Substitutions in a minibinder against S-adenosylmethionine decarboxylase proenzyme

The starting design was a 72-residue minibinder that laid two helices across the strands and adjoining loops of its target, S-adenosylmethionine decarboxylase proenzyme from Pseudomonadota. Every structure and binding outcome described here came from computation rather than experiment.

Target sequence: MDDAKRDPGPTTPTVAVPAFAPGLHLLADFWDCRGLRDAEGIERALRKAADACGATVLAVTLHGFGDTGGITGVALLAESHISIHTWPETGYAALDIFMCGRCDPRRAVPVLETHFAPGRVTVSEHRRG

Starting binder sequence: SKERLEWILDEAMEHMRALYGEARAAAGGGDPEAQEREDREFEEFMDKLSKDMTKAIKEYLEREADDDDDDS

Predicted complex (target, then binder):
């Protein structure tokens, strides 16, 4: 057991945070994932994650890079977006979950964890607006 | 509203560029020609994304307008 825990943690502003935020932005890092080349599966996972947050999906656009099979894409929602980049060569996925209004982006994280089965997860929360 | 959806699209595109830039920095160097191909592929994707999502926003707003006009 020798891994250094030198994650400095999320840096939050010192200003007062309101009881509700107009937008909540989650940056999620998933390590040791599966399914990082599977565009069809990733689309299903993004749609399920949006449903868990109560968000309406307008469109999902994904692209697979020819050299690595990595997937990049966006689920555009009526209230927000979810974006993803995957790096199958390192087992890493970066997710950006931004939601406004009554949608709670934190509900997306368990759905995405179930799909990608990451060995390690970090999530940072940031208020926007 | 149209302005809110356009703002959300702009935010998504900005975040996509930031994620791609971080991934490029994290991957480090390598073959410069492969990096240029990947950058071009990404820019082509971003252009297509903008067009596809703008169309999706328009279609969504048209459906809301139709629902308002259908008084049943």
């Amino acid at each position: 057991m020798d891994d250094a825990k030198r994650d400095p943690g999320p840096t939050t502003p010192t200003v007062a945070v309101p009881a509700f935020a107009p937008g909540l932005h989650l940056l999620a890092d998933f390590w040791d994932c599966r399914g990082l080349r599977d565009a069809e599966g990733i689309e299903r996972a993004l749609r399920k994650a949006a449903d868990a947050c109560g968000a309406t999906v307008l469109a999902v656009t994904l692209h697979g890079f020819g050299d690595t099979g990595g997937i990049t894409g966006v689920a555009l929602l009526a209230e927000s977006h979810i974006s993803i980049h995957t790096w199958p060569e390192t087992g890493y996925a970066a997710l950006d979950i931004f939601m406004c209004g009554r949608c709670d982006p934190r509900r997306a994280v368990p759905v995405l964890e179930t799909h990608f089965a990451p060995g390690r997860v970090t999530v940072s929360e940031h208020r926007r607006g | 509203s149209k302005e809110r959806l356009e703002w959300i699209l702009d935010e998504a595109m900005e975040h996509m560029r930031a994620l791609y830039g971080e991934a490029r920095a994290a991957a480090g160097g390598g073959d410069p020609e492969a990096q240029e191909r990947e950058d071009r592929e990404f820019e082509e994707f971003m252009d297509k994304l903008s067009k596809d999502m703008t169309k999706a926003i328009k279609e969504y707003l048209e459906r809301e307008a139709d629902d308002d006009d259908d008084d049943s």

On the binder's first helix, Leu5 and Ile8 rested by the target loop running from Ala78 to Ser80. Binder His15 hydrogen-bonded to target His25, Asp96 and Arg128, while binder Met16, Leu19 and Tyr20 gathered around target His85. On the second helix, Glu41 hydrogen-bonded to target His63 and the backbone of Gly66. Further along, binder Phe45, Leu49, Met53, Ile57 and Tyr60 covered a largely nonpolar stretch of the target that included Leu58, Thr61, Val74 and Leu76.

1. The first candidate combined Arg4 to Glu with Glu41 to His, and its predicted binding was weaker than that of the starting design. Binder Arg4, early in the first helix, had only grazed target Cys100 and Gly101, whereas Glu41 had made hydrogen bonds and leaned against target Phe65. The variant could not be placed reliably on the target, so its new contacts were unknown. Loss of the glutamate was a plausible cause, but the two substitutions were not separated, and neither was kept.

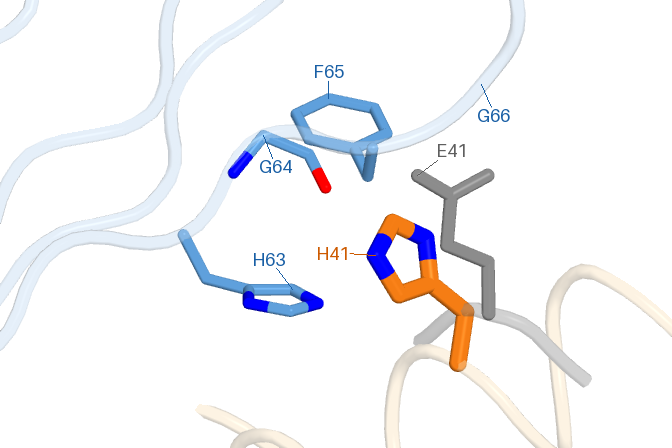
Glu41 to His near target His63, Phe65 and Gly66, with the old side chain in gray, the new one in orange and target residues in blue. These views use one predicted model apiece and draw its polar contacts as dashes; the description keeps to bonds found in a majority of the models.

2. With Glu41 to Leu alone, the binder was predicted to bind less avidly than the starting design. Again no dependable pose emerged. Leucine offers a nonpolar surface but has no side-chain atoms that can hydrogen-bond to target His63 or the Gly66 backbone, which suggested that this site needed the polar end of the glutamate. The starting design stayed in place.

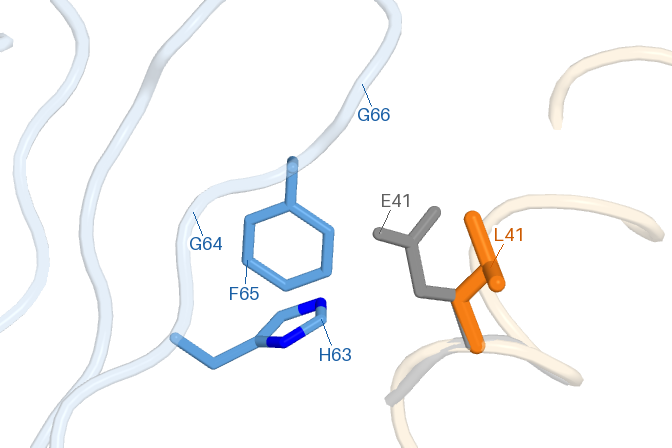
Glu41 to Leu, laid onto the earlier design's pose, with target His63, Phe65 and Gly66.

3. The model indicated that Met53 to Gly greatly strengthened the interface. In the second helix, methionine had pressed against target Ala59, Val74 and Leu76; glycine only skimmed Leu76, and the binder shifted its pose. Binder Leu9 now reached target Leu76, Lys48 met target Thr61, and Asp52 hydrogen-bonded to that threonine. Some first-helix contacts were lost, including binder Trp7 with target Phe98. The methionine had probably acted as a wedge, and removing it let other residues settle onto the strands. This became the best design so far.

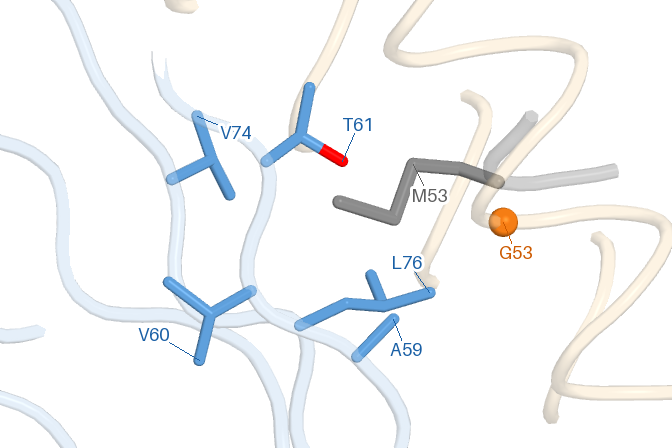
Met53 to Gly, with target Ala59, Thr61, Val74 and Leu76.

4. After Ile8 to Asn, the binder was expected to hold the target more tightly than the best design so far. Isoleucine had simply rested against target Ser80. Asparagine kept that contact and added a hydrogen bond to the backbone of target Ala78, so a small amide appeared to suit this loop better than a branched hydrocarbon. Elsewhere, binder Trp7 and Glu41 picked up contacts with target Phe98 and His63, respectively, while His15 and Met16 each gave up some packing. Asn8 was carried forward with Gly53.

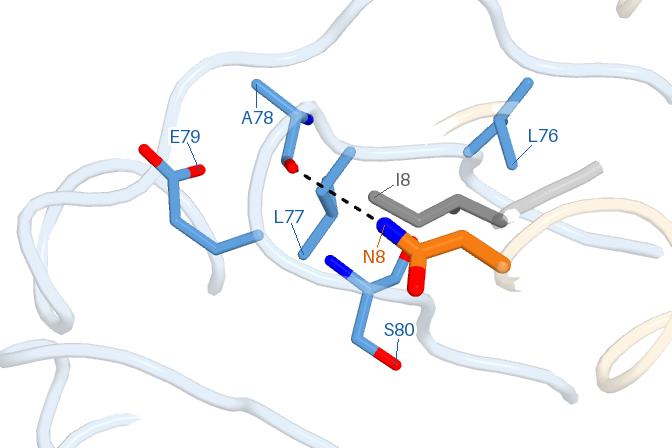
Ile8 to Asn, beside the target segment from Leu76 to Ser80.

5. The Ala56 to Thr candidate underperformed the best design so far in predicted binding. Both side chains lay against target Leu58, but with threonine, binder Lys48 and Asp52 lost their hold on target Thr61, and Ile57 left target Leu76. New first-helix contacts did not make up for this. The larger, branched side chain may have lifted this part of the second helix away from the strands. Ala56 was retained.

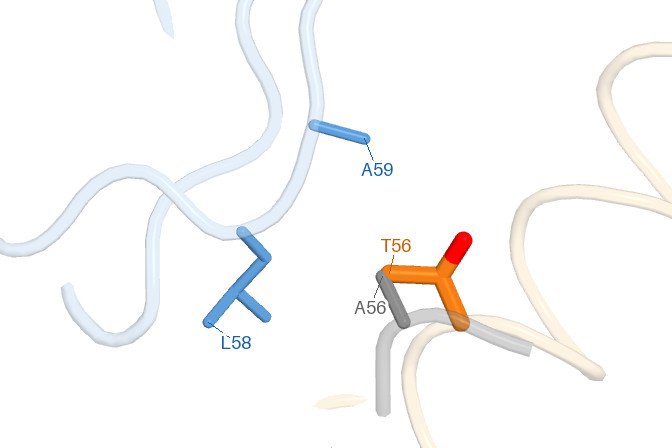
Ala56 to Thr, with target Leu58 and Ala59.

6. The next candidate paired Glu38 to Pro with Glu41 to Asp, and its computed binding was far weaker than that of the best design so far. Binder Glu38 had rested on target Phe65, close to the like charge of Asp67; proline hardly reached Phe65. Asp41 still touched target His63 and Phe65 and had a backbone hydrogen bond with His63, but the bond to Gly66 was gone. Proline can disrupt a helix and aspartate has less reach than glutamate, so either could have contributed. Both were dropped.

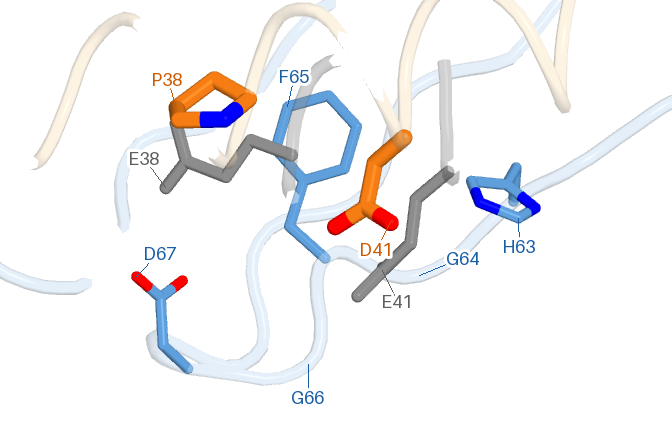
Glu38 to Pro and Glu41 to Asp, with the target segment from His63 to Asp67.

7. With Leu5 to Phe and Glu38 to Asp, the binder was predicted to bind much less avidly. Phenylalanine met target Ala78 just as leucine had. Aspartate stayed near the negative charge of target Asp67 but gave up the contact with Phe65, and binder Phe42 also lost that ring. Keeping a repulsion while losing packing could explain the decline, although a cost from the bulkier Phe5 could not be excluded. Neither substitution was kept.

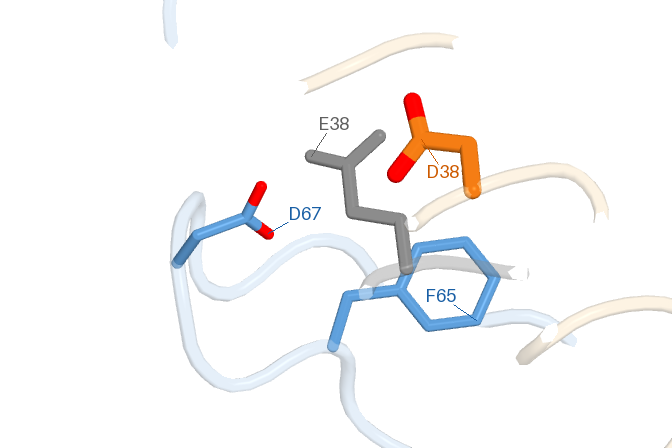
Glu38 to Asp, with target Phe65 and Asp67.

8. In the model, Leu19 to Trp together with Lys48 to Arg strengthened the interface. On the first helix, leucine had touched target His85, and the broader tryptophan ring spanned both His85 and Trp87. On the second, arginine preserved lysine's contact with target Thr61 and added a hydrogen bond to the backbone of Leu62. Binder Trp7 lost its contact with target Phe98. Each substitution added a plausible interaction, so the gain could not be assigned to one alone. Both entered the best design so far.

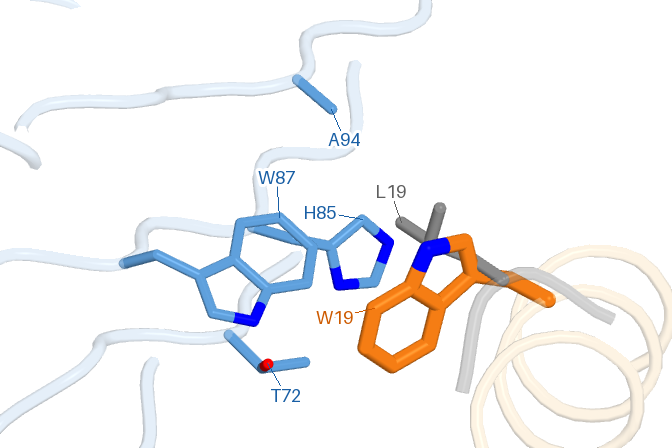
Leu19 to Trp, with target Thr72, His85, Trp87 and Ala94.

9. After Ala27 to Arg, the modelled binder held on about as tightly as the best design so far. Neither residue made a lasting contact with the target from this first-helix position, so the added length and positive charge apparently found no partner. Alanine stayed.

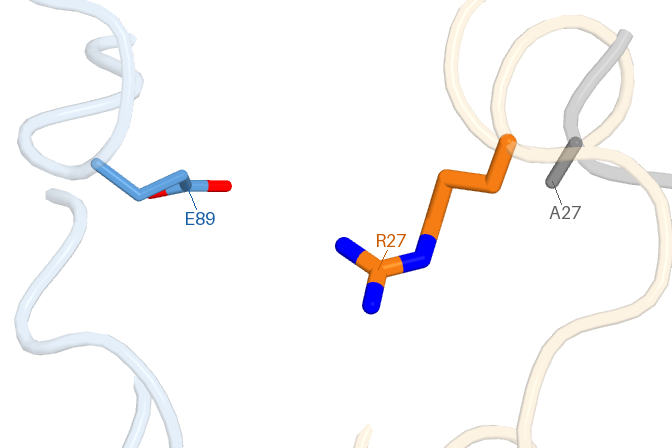
Ala27 to Arg, with target Glu89.

10. The combination of Ala12 to Val and Leu61 to Ser fell short of the best design so far in predicted binding. Valine kept alanine's contact with target His81 and also reached Val74, while binder position 61, in the second helix, had no stable target contact in either form. Binder Asn8 switched its hydrogen bond from the backbone of target Ala78 to that of Ser80, and Glu41 lost hold of target His63. Valine may have crowded the interface, or serine may have made the helix less stable. Both were set aside.

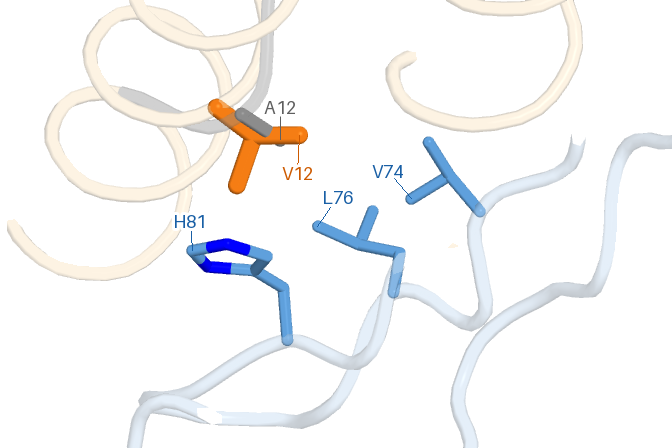
Ala12 to Val, with target Val74, Leu76 and His81.

11. Met16 to Phe was assessed next, and its computed binding was far weaker than that of the best design so far. Methionine had reached from the first helix to target Val74, and the ring also touched Thr72, Gly73 and His85. Binder Glu11 gained a contact with target Phe98, but Glu41 came away from target His63 and Phe65. The rigid ring probably made its extra local contacts at the expense of the neighbouring helix's fit. Met16 was kept.

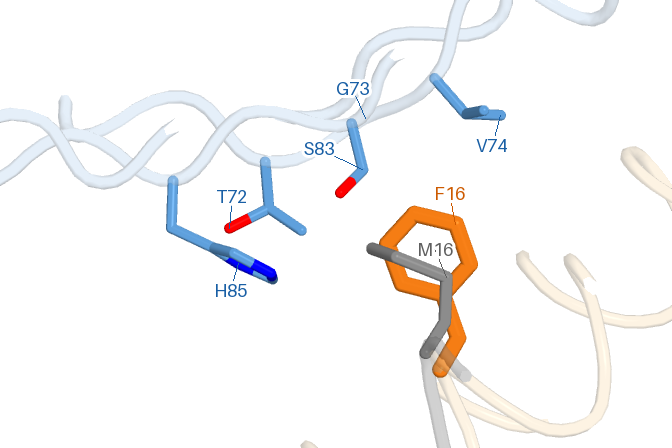
Met16 to Phe, with target Thr72, Gly73, Val74 and His85.

12. With Asp52 to Glu, the binder was expected to bind less avidly. Both acids hydrogen-bonded to target Thr61 from the second helix, but the variant lost the bond between binder Glu41 and target His63. The local contacts did not explain the decline; fitting a longer side chain to the same partner may have nudged the helix. Aspartate remained.

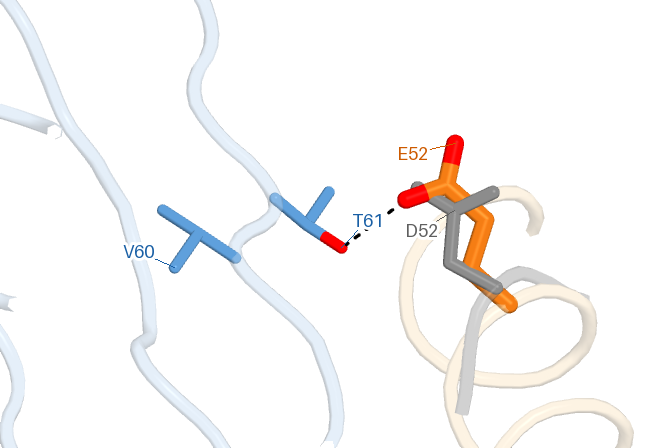
Asp52 to Glu, with target Val60 and Thr61.

13. According to the model, Gly53 to Ser greatly weakened the interface. Glycine had brushed target Leu76, and serine made only glancing contact with Ala59 and Leu76. The hydrogen bonds from binder Asp52 to target Thr61 and from binder Glu41 to target His63 both disappeared. Taken with the methionine result, this suggested that the favoured pose left little room for a side chain here, and a hydroxyl would also be poorly matched to the nonpolar surroundings. Gly53 was retained.

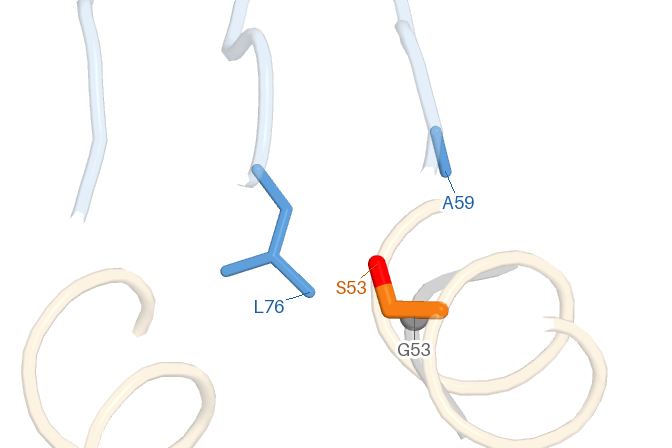
Gly53 to Ser, with target Ala59 and Leu76.

14. After Glu14 to Ala, the binder's predicted hold was about as tight as that of the best design so far. This first-helix position had no persistent target contact before or after, consistent with its charge mattering little to the interface. The substitution was not adopted.

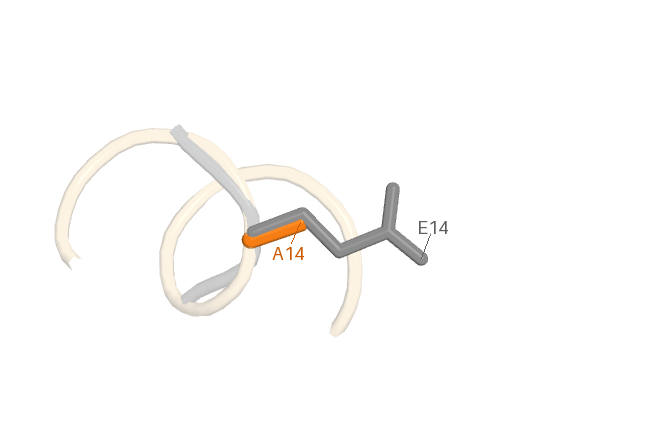
Glu14 to Ala, with no target residue close enough to be drawn.

15. The Glu38 to Phe candidate roughly matched the best design so far in computed binding. By this stage the glutamate only grazed target Phe65, whereas phenylalanine lay against Phe65, Asp67 and Thr68. The added contacts brought no clear benefit, perhaps because this partly polar patch offered little to an aromatic ring. Glu38 stayed, although its charge appeared dispensable.

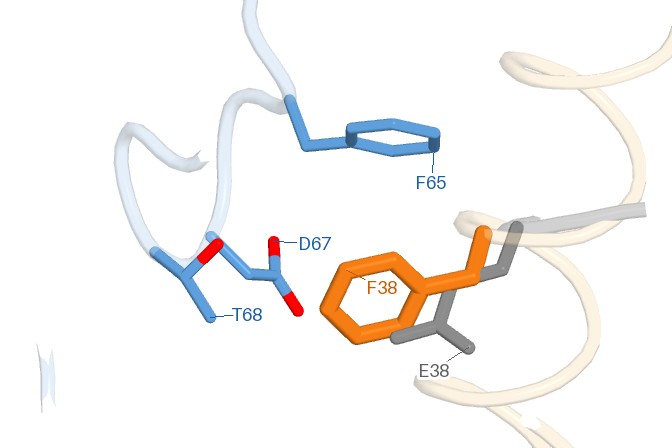
Glu38 to Phe, with target Phe65, Asp67 and Thr68.

16. For Phe45 to Asn, predicted binding was weaker than that of the best design so far. From the second helix, the ring had covered target Thr61, His63, Thr72 and Gly73. Asparagine exchanged that coverage for a hydrogen bond to His63, while binder Glu41 lost its own bond to that histidine and its contact with target Phe65. Packing around binder Ala12 and Met16 also rearranged. The polar contact seemed a poor replacement for a broad aromatic surface, and Phe45 was kept.

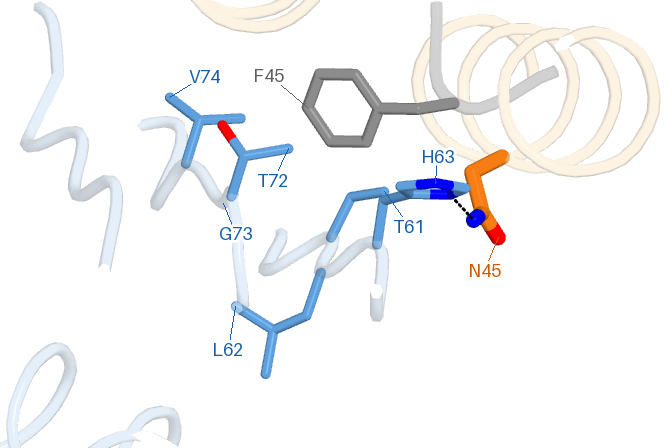
Phe45 to Asn, with target Thr61, His63, Thr72 and Gly73.

The best design overall was candidate 8, which carried Met53 to Gly, Ile8 to Asn, Leu19 to Trp and Lys48 to Arg. Its predicted binding was far stronger than that of the starting design, and its interface was modelled with confidence.

Final binder sequence: SKERLEWNLDEAMEHMRAWYGEARAAAGGGDPEAQEREDREFEEFMDRLSKDGTKAIKEYLEREADDDDDDS

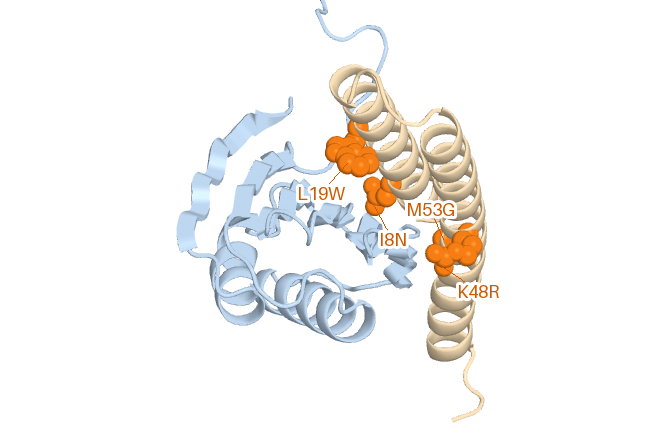
The whole final complex, with the target in pale blue, the binder in pale orange and the side chains that differ from the start as orange spheres.

For this target, the predictions favoured a second helix that could sit close to the strands, with glycine at binder position 53 and alanine at 56. That helix supplied nonpolar packing through the aromatic Phe45 and through Leu49 and Tyr60, although the latter two were never varied. Its preferred polar anchors were glutamate at 41, for target His63 and the Gly66 backbone, and the shorter aspartate at 52, for target Thr61. On the first helix, the predictions favoured a small amide at 8 for the target's Ala78 backbone and a flexible methionine at 16 over target Val74, with the unchanged His15 bonding to target Ser83 and Asp96. Tryptophan at 19, against target His85 and Trp87, and arginine at 48, reaching the target's Leu62 backbone, were favoured as a pair.

The predictions argued against extra bulk at binder positions 16, 53 and 56, a longer acid at 52, a small polar residue at 45 and replacement of Glu41. Valine at 12 and proline or aspartate at 38 were suspect too, but were seen only alongside other substitutions, while the changes at 14 and 27 made little difference. Extra contact at one residue did not reliably improve predicted binding, and it accompanied a decline when the hydrogen bonds to target His63 or Thr61 were lost.